# Antibody Fv designs against a SnoaL-like domain-containing protein

Target, a SnoaL-like domain-containing protein: MSDAIRQWMEKYITAWTTNKPEDIRALFTEDAVYATRPYDPDAWRGHEQIVERWLTAADEPDEWTFEWSPLGSDGDLHFVQGRTTYLGDRPSYENLWVVRLGPAGRATAFTEWFMERKA

Starting Fv, numbered sequentially along each chain: VH: QVQLQQSGSEMARPGASVKLPCKASGDPSVFRRIHWVKQRHGHGPEWIGNIITYSDVINYAEKFKNKVTLTVDRSSRTVYMHLSRLTSEDSAVYYCTRLPKYTPDDYWGQGTSLTVSS VL: DILMTQTPLSLPVSLGDQASISCRSSQNLPDYRGNIFLEWYLQRPGQSPKLLIYKASDRASGVPDRFSGSGSGTDFTLKISRVEAEDLGIYYCFQGLYLPLTFGGGTKLEIK

In silico complex, binder last:
């Protein structure tokens, strides 16, 4: 696993914890695409939308834990398997994150695949 | 017990400013996101804005952007709503609240009744 | 802004009646995971609003099972199976996701 995806994942976890706009923007290139499913017709495009949509549904500290491991990469395209555990009256998920890294280790594209974890 | 503590009544003259406190006690998670709601007598509630107290994010409804400023004192777990250039239209009850998302509980202050008159 | 339209504006009932209140949003409310931040509140005279239903269909803590919420997309319903005296007041629907957050216009549940 390249250091680039590990560093990006650490920055993602930081942004997820802090919910600060500057931390969220630091993950993405200025025109990046954040998709919440493959072929997402409602993908978030650019910093303004990504920050707005991230913060609209933002998870609070202590609501979640996250475990992840790299699955593989092909050039600048990276695949990460994850497991998100939520407290409260909401589902937990197994995740496949597809991250295309570009300049300065920022993602140009990010796609979340997620499956609701059965109890 | 989790509580959002507000002042009960405030009086002000037109043109003045007022600063309304909302102090959280109990479970720290309640303080992480505080919303403000305006309710004029005989009308429904109206969302003013919110503050995410740990991330420096503040949102306002458009009609309140030039009337309201939200600030936070993290050490006292208090959010303040500052209203400026008061008019009689600002006379209302103002609630602070922790709204649910994924949990079965909401928390509301008892409301501050603001009266703006000459 | 998402408009939240409630009907009826006033709902006269006798104690023990069933009651049904509708709320329509001007846009779909589910988020990308299918979560619906649609809430129902009751406000009694002189009190702050109190949560009855969150996530469109889940009862808040301490809310009796005579209250139920349903709906998806843009159309949501609150039902009370047997109205009791403490249920009288003004009911508001509320969408809690898309800024600015918005309340419905209210439905007054009152005795005939």
């Amino acid at each position: 696993m390249s250091d680039a995806i590990r560093q990006w994942m650490e920055k993602y976890i930081t942004a997820w914890t802090t919910n600060k706009p500057e931390d969220i923007r630091a993950l993405f290139t200025e025109d990046a695409v954040y998709a919440t499913r493959p072929y997402d017709p409602d993908a978030w495009r650019g910093h303004e939308q990504i920050v707005e949509r991230w913060l609209t549904a933002a998870d609070e500290p202590d609501e979640w834990t996250f475990e992840w491991s790299p699955l593989g990469s092909d050039g600048d395209l990276h695949f990460v398997q994850g497991r998100t555990t939520y407290l409260g009256d909401r589902p937990s998920y197994e995740n496949l994150w597809v991250v295309r890294l570009g300049p300065a280790g920022r993602a140009t594209a990010f796609t979340e695949w997620f499956m609701e974890r059965k109890a | 017990q989790v509580q959002l503590q507000q002042s009960g009544s405030e009086m002000a003259r037109p043109g003045a400013s007022v600063k309304l406190p909302c102090k959280a006690s109990g479970d720290p998670s309640v303080f992480r996101r505080i919303h403000w709601v305006k309710q004029r007598h005989g009308h429904g509630p109206e969302w003013i804005g919110n503050i995410i107290t740990y991330s420096d994010v503040i949102n306002y409804a458009e009609k309140f952007k030039n009337k309201v400023t939200l600030t936070v004192d993290r050490s006292s777990r208090t959010v303040y709503m500052h209203l400026s250039r008061l008019t009689s239209e600002d006379s209302a009850v103002y609630y602070c609240t922790r709204l649910p998302k994924y949990t079965p509980d909401d928390y509301w202050g008892q409301g501050t009744s603001l009266t703006v008159s000459s | 802004d998402i408009l939240m339209t409630q009907t009826p504006l006033s709902l006269p009932v006798s104690l023990g009646d069933q009651a049904s209140i509708s709320c329509r949003s001007s846009q779909n409310l589910p988020d990308y995971r299918g979560n619906i931040f649609l809430e129902w509140y009751l406000q009694r005279p002189g009190q702050s609003p109190k949560l009855l239903i969150y996530k469109a269909s889940d009862r808040a803590s301490g809310v009796p099972d005579r209250f139920s919420g349903s709906g998806s997309g843009t159309d949501f319903t609150l039902k009370i199976s047997r109205v009791e005296a403490e249920d009288l007041g003004i009911y508001y629907c509320f969408q809690g996701l898309y800024l600015p957050l918005t309340f419905g216009g209210g439905t007054k549940l009152e005795i005939k």

All structures and binding effects described here were computed, and none was measured.

## Heavy-chain CDR3

The heavy-chain Arg98Lys and Tyr102Lys form of the binder was predicted to grip the target more tightly. Arg98 had formed a salt bridge with target Glu60, whereas Lys98 made no lasting contact. Lys102 gave up the tyrosine's backbone hydrogen bond to target Asp89 and instead bonded to the backbone of Ala57 and Ala58 and paired with Asp59. That pairing may have offset the positive charge of nearby target Arg90, but the pose also shifted, so neither change could be credited alone. This variant became the current lead.

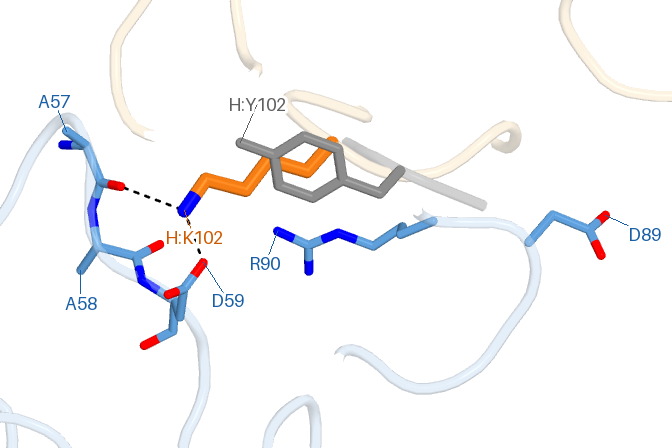
Heavy-chain Tyr102Lys near target Ala57, Ala58, Asp59, Asp89 and Arg90, with the old side chain gray, the new one orange and target residues blue. Here and below, any dashes link polar atoms that lie close in one sampled model; the description keeps to bonds found in a majority of the models.

## Heavy-chain CDR2 and the surrounding loops

The predicted grip of the heavy-chain Tyr54Phe and light-chain Gly34Glu variant was looser than the current lead's. Tyr54 had hydrogen-bonded to target Asn19 and Glu60 and rested against Pro61. Phenylalanine made no stable contact, suggesting that the hydroxyl helped seat the ring. In light-chain CDR1, Glu34 put a charge against hydrophobic target Phe114, another possible cost.

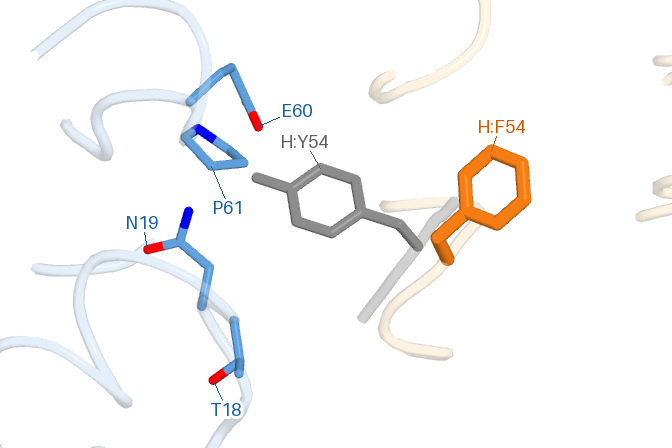
Heavy-chain Tyr54Phe with target Thr18, Asn19, Glu60 and Pro61.

As for heavy-chain Tyr54Asp with light-chain Tyr32Trp and Asn35Thr, the binder ended up with far worse predicted binding. The short Asp54 lost the tyrosine's contacts and only grazed target Lys20. Trp32 still lay against target Thr36, Trp44 and Ala57 but lacked the hydrogen bonds to Tyr34 and Glu112. Light-chain position 35 stayed marginal, so the lost tyrosines seemed the likelier causes.

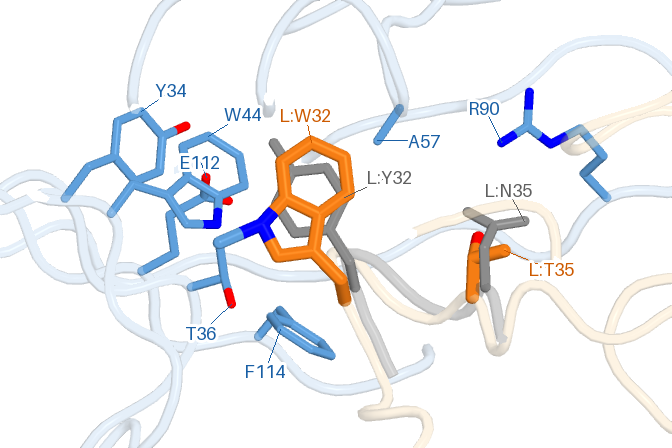
Light-chain Tyr32Trp and Asn35Thr with target Tyr34, Thr36, Trp44, Ala57, Arg90, Glu112 and Phe114.

The form with heavy-chain Arg32Ser and Tyr54Met and light-chain Gly96Asp was predicted to grip much less tightly. It could not be placed reliably on the target, leaving only the old contacts to reason from. Serine could not reproduce the salt bridge from Arg32, in CDR1, to target Asp62, and methionine lacked the ring and hydroxyl of Tyr54. Gly96, in light-chain CDR3, had only brushed target Thr56.

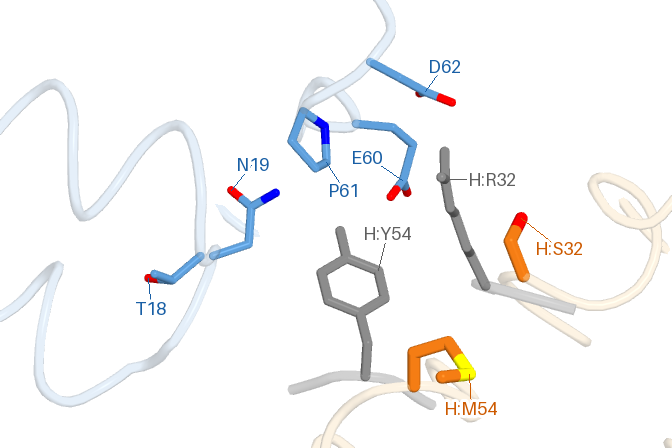
Heavy-chain Tyr54Met and Arg32Ser with target Thr18, Asn19, Glu60, Pro61 and Asp62.

The heavy-chain Thr103His and light-chain Tyr98Gln variant's modelled grip was far looser. His103, in CDR3, gained a hydrogen bond to target Glu63 and contact with Arg90. Gln98, however, lost the tyrosine's contact with target Arg53, where an aromatic ring can sit favorably against a positive side chain. Heavy-chain Tyr54 also lost its bond to target Glu60. The gains at the edge apparently did not cover these losses.

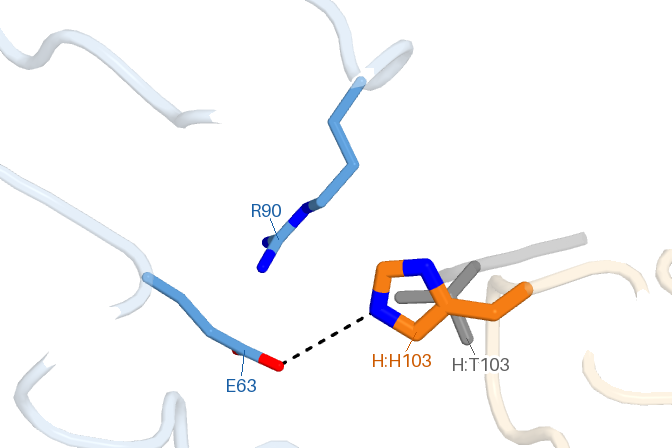
Heavy-chain Thr103His with target Glu63 and Arg90.

With heavy-chain Tyr54Gln and light-chain Leu97Ala and Leu99Gly, the binder was predicted to bind far worse. No dependable pose emerged. Besides removing Tyr54, the changes trimmed light-chain CDR3, where Leu97 had bonded through its backbone to target Thr56 and Leu99 had covered Glu52 and Thr56. Glycine would have left that stretch of helix exposed and may have loosened the loop.

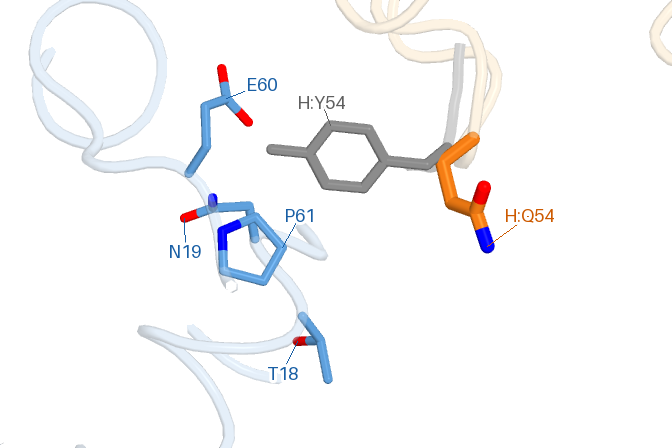
Heavy-chain Tyr54Gln, laid onto the earlier design's pose, with target Thr18, Asn19, Glu60 and Pro61.

The heavy-chain Tyr54Ile and light-chain Arg33Glu form was expected to hold the target less tightly. Ile54 found no consistent partner, and neighboring Ser55 lost its bond to the target Asn19 backbone. Arg33, in light-chain CDR1, had formed salt bridges with target Asp59 and Glu112. Glu33 bonded to target Tyr86 and lay against Tyr93 and Phe114, but its negative charge near Glu112 was probably unfavorable. None of these variants displaced the current lead.

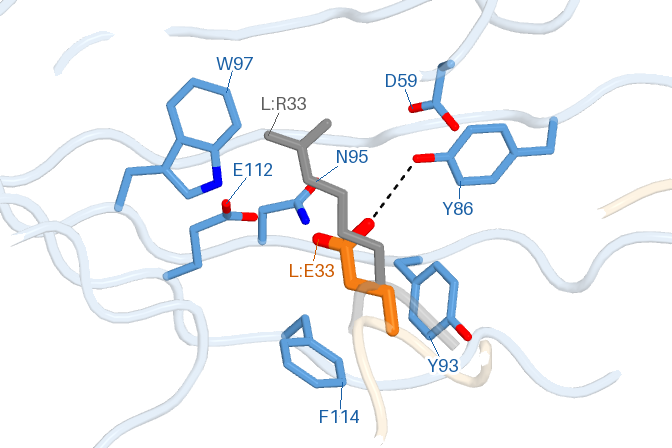
Light-chain Arg33Glu with target Asp59, Tyr86, Tyr93, Glu112 and Phe114.

## The CDR3 loops along the target helix

For the variant with heavy-chain Arg33Asn and Lys102Tyr and light-chain Leu97Asp, the computed grip was tighter than before. Asp97 formed a salt bridge with target Arg53, a charge match leucine could not offer, and bonded through its backbone to Arg53 and Thr56. The restored Tyr102 lost the salt bridge to target Asp59 but lay against Ala57 and Arg90 without charge repulsion. Asn33 gave up its predecessor's salt bridge to target Glu60, which heavy-chain Lys98 now engaged. The individual contributions were not separable, and all three changes passed into the current lead.

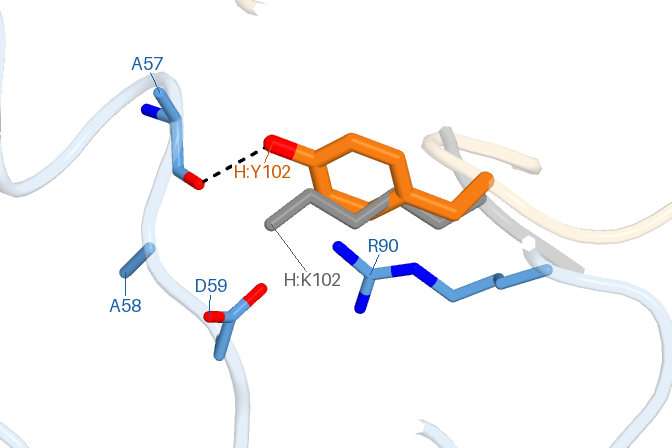
Heavy-chain Lys102Tyr with target Ala57, Ala58, Asp59 and Arg90.

As for heavy-chain Lys101Glu with light-chain Arg33Tyr and Asp97Tyr, predicted binding ended up far worse. The pose was too uncertain to read. The changes removed the groups that paired with target Glu112 and Arg53, and reversed the charge of Lys101, which had bonded to the target Thr56 backbone. Glutamate cannot donate that bond and would likely be unwelcome near target Asp59 and Glu60.

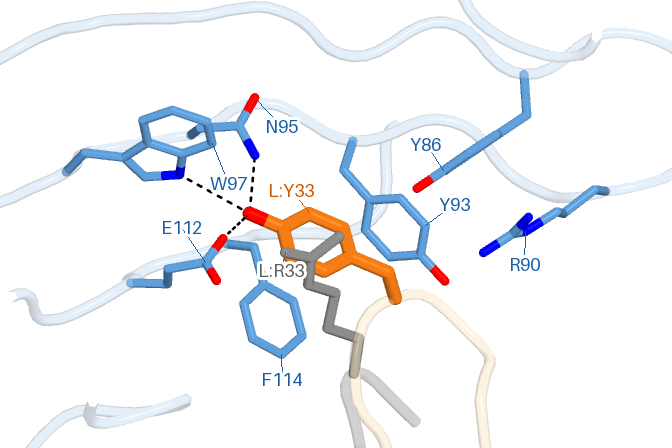
Light-chain Arg33Tyr with target Tyr86, Arg90, Tyr93, Glu112 and Phe114.

The form carrying heavy-chain Tyr54Val and Ser55Ala and light-chain Asp97Pro was modelled as gripping far less tightly. It too lacked a trustworthy pose. Valine could not make the Tyr54 bond to target Asn19, while Ser55 had made only glancing contacts. Proline has neither a charge for target Arg53 nor a backbone NH, so it may also have disturbed the hold on the helix.

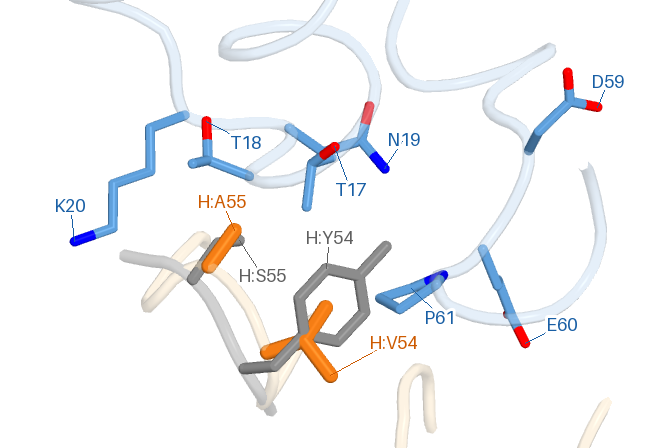
Heavy-chain Tyr54Val and Ser55Ala, laid onto the earlier design's pose, with target Thr18, Asn19, Lys20, Glu60 and Pro61.

## Light-chain CDR1 and the interface rim

The heavy-chain Tyr54Leu and light-chain Asn28Phe variant's expected grip was much looser than the current lead's. Its placement was again uncertain. Tyr54 had bonded to target Asn19 and Asn28 to target Asp42, and neither hydrophobic replacement could do so. The current lead stayed unchanged.

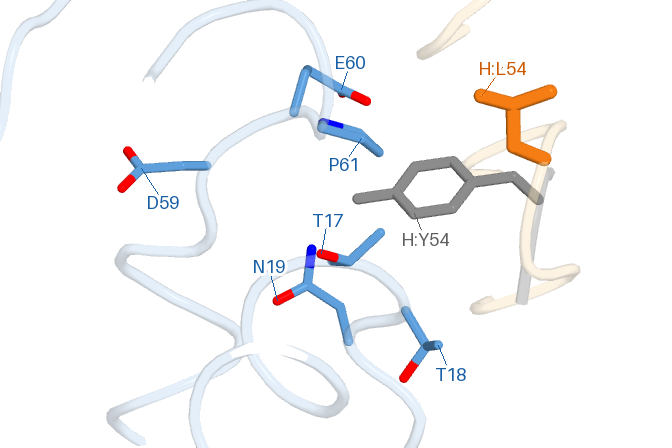
Heavy-chain Tyr54Leu with target Thr18, Asn19, Asp59, Glu60 and Pro61.

With light-chain Asp31Glu, Arg33Met and Leu99Phe, the binder was predicted to bind better. Met33 gave up the salt bridge to target Glu112 and the bond to Tyr86, kept its backbone bond to Tyr93, and settled against Tyr93 and Phe114. Phe99 extended the leucine's coverage to target Leu55 and added a backbone bond to Glu52. Glu31 lost the salt bridge to target Arg37. Better hydrophobic contact plausibly outweighed the lost charge pairs, though no change was tested alone. All three were carried into the current lead.

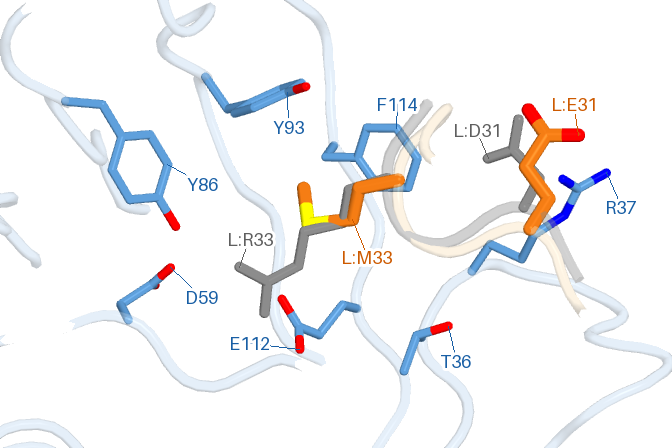
Light-chain Arg33Met and Asp31Glu with target Arg37, Tyr86, Tyr93, Glu112 and Phe114.

The form with heavy-chain Ile52Thr and Ser55Lys and light-chain Gly96Lys was predicted to grip far less tightly. Ser55 had by now bonded to the target Thr18 backbone. Lys55 lost that bond and lay against target Lys20, possibly an unfavorable meeting of like charges. Positions 52 and 96 made little or no contact either way, but heavy-chain Lys98 lost its salt bridge to target Glu60 and Val57 its contact with Leu55.

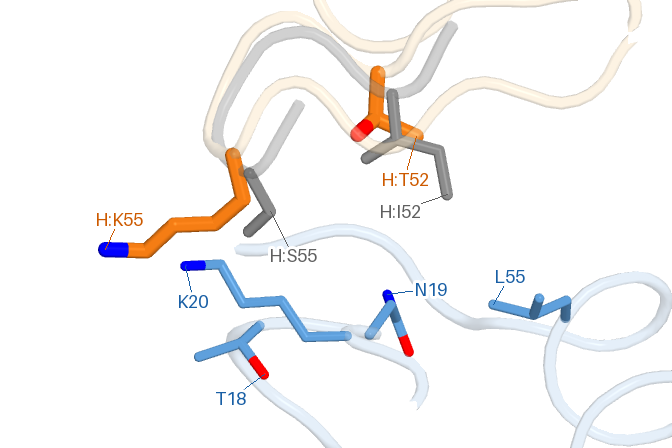
Heavy-chain Ser55Lys and Ile52Thr with target Thr18, Asn19, Lys20 and Leu55.

The light-chain Pro30Lys, Phe37Ser and Leu101Tyr variant's computed grip was looser than before. Lys30 touched target Asp42 as proline had, without forming a salt bridge, and Tyr101 gained contact with target Thr56. Ser37 lost the phenylalanine's contact with target Ala57, and heavy-chain Tyr102 came away from Ala57 and Arg90. The Phe37 ring may therefore have supported this patch across both chains.

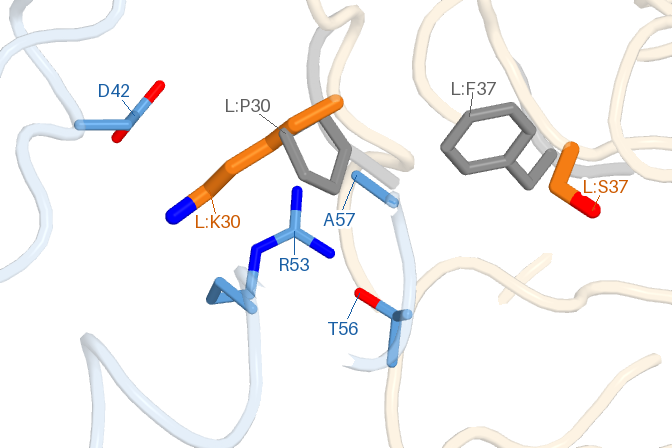
Light-chain Pro30Lys and Phe37Ser with target Asp42, Arg53, Thr56 and Ala57.

As for light-chain Met33Phe and Gly96Thr, the binder was expected to bind about as well as before. Phe33 preserved the methionine's contacts with target Tyr93 and Phe114 and also touched Glu112, while Thr96, like glycine, only skimmed target Thr56. The aromatic patch seemed to accept either nonpolar side chain. The current lead was retained.

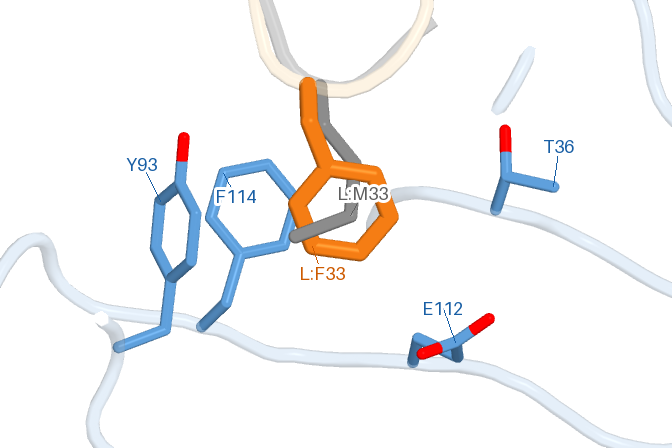
Light-chain Met33Phe with target Thr36, Tyr93, Glu112 and Phe114.

The form with heavy-chain Ser55Lys and light-chain Pro30Gln and Gly96Ser was predicted to hold the target much less tightly. Gln30 added hydrogen bonds to target Trp44, Arg53 and the Asp42 backbone, and Ser96 remained peripheral. Lys55 again lost the bond to target Thr18 and sat against Lys20. Its presence in both large losses made it the main suspect, although it was never isolated.

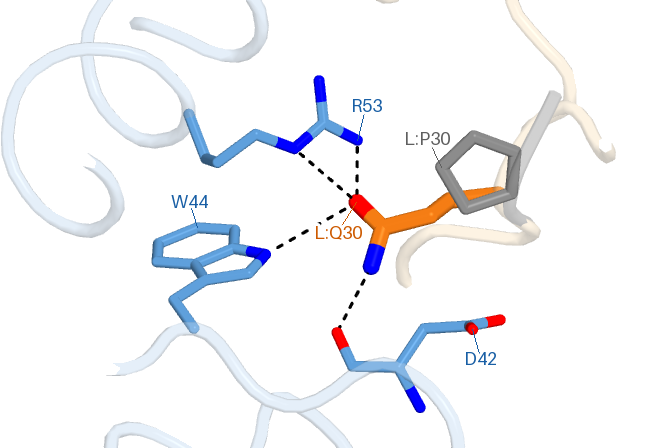
Light-chain Pro30Gln with target Asp42, Trp44 and Arg53.

## The whole interface

The best design overall carried heavy-chain Arg33Asn and Arg98Lys and light-chain Asp31Glu, Arg33Met, Leu97Asp and Leu99Phe, with heavy-chain position 102 back at tyrosine. Its predicted binding was far better than the starting design's, and its interface was modelled with confidence.

Final sequence: VH: QVQLQQSGSEMARPGASVKLPCKASGDPSVFRNIHWVKQRHGHGPEWIGNIITYSDVINYAEKFKNKVTLTVDRSSRTVYMHLSRLTSEDSAVYYCTKLPKYTPDDYWGQGTSLTVSS VL: DILMTQTPLSLPVSLGDQASISCRSSQNLPEYMGNIFLEWYLQRPGQSPKLLIYKASDRASGVPDRFSGSGSGTDFTLKISRVEAEDLGIYYCFQGDYFPLTFGGGTKLEIK

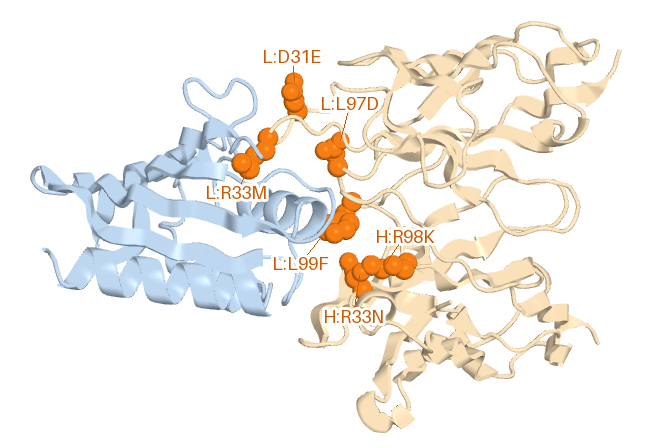
The final complex, with the target pale blue, the binder pale orange and side chains that differ from the start shown as orange spheres.

## What the target wants from a binder

Along the target helix from Glu52 to Ala57, the predictions favored an acid and an aromatic ring at Arg53, supplied by light-chain Asp97 and Tyr98. They also favored rings covering the helix, from light-chain Phe99 and Phe37 and heavy-chain Tyr102, and a hydrogen-bond donor at heavy-chain 101. The acidic loop bearing target Glu60 and Asp62 suited positive side chains, here heavy-chain Arg32 and Lys98.

Near target Thr18, Asn19 and Lys20, the predictions favored heavy-chain Tyr54 and a small polar residue at 55. Every variant that replaced Tyr54 fared worse, though always with other changes present. Target Tyr93 and Phe114 suited methionine or phenylalanine at light-chain 33, with Tyr32 alongside against target Thr36 and Trp44.

The predictions argued against lysine beside target Lys20, acids near target Glu60 or Glu112, and stripping the large side chains from the helix. Extra hydrogen bonds at the rim did not rescue variants that lost these contacts.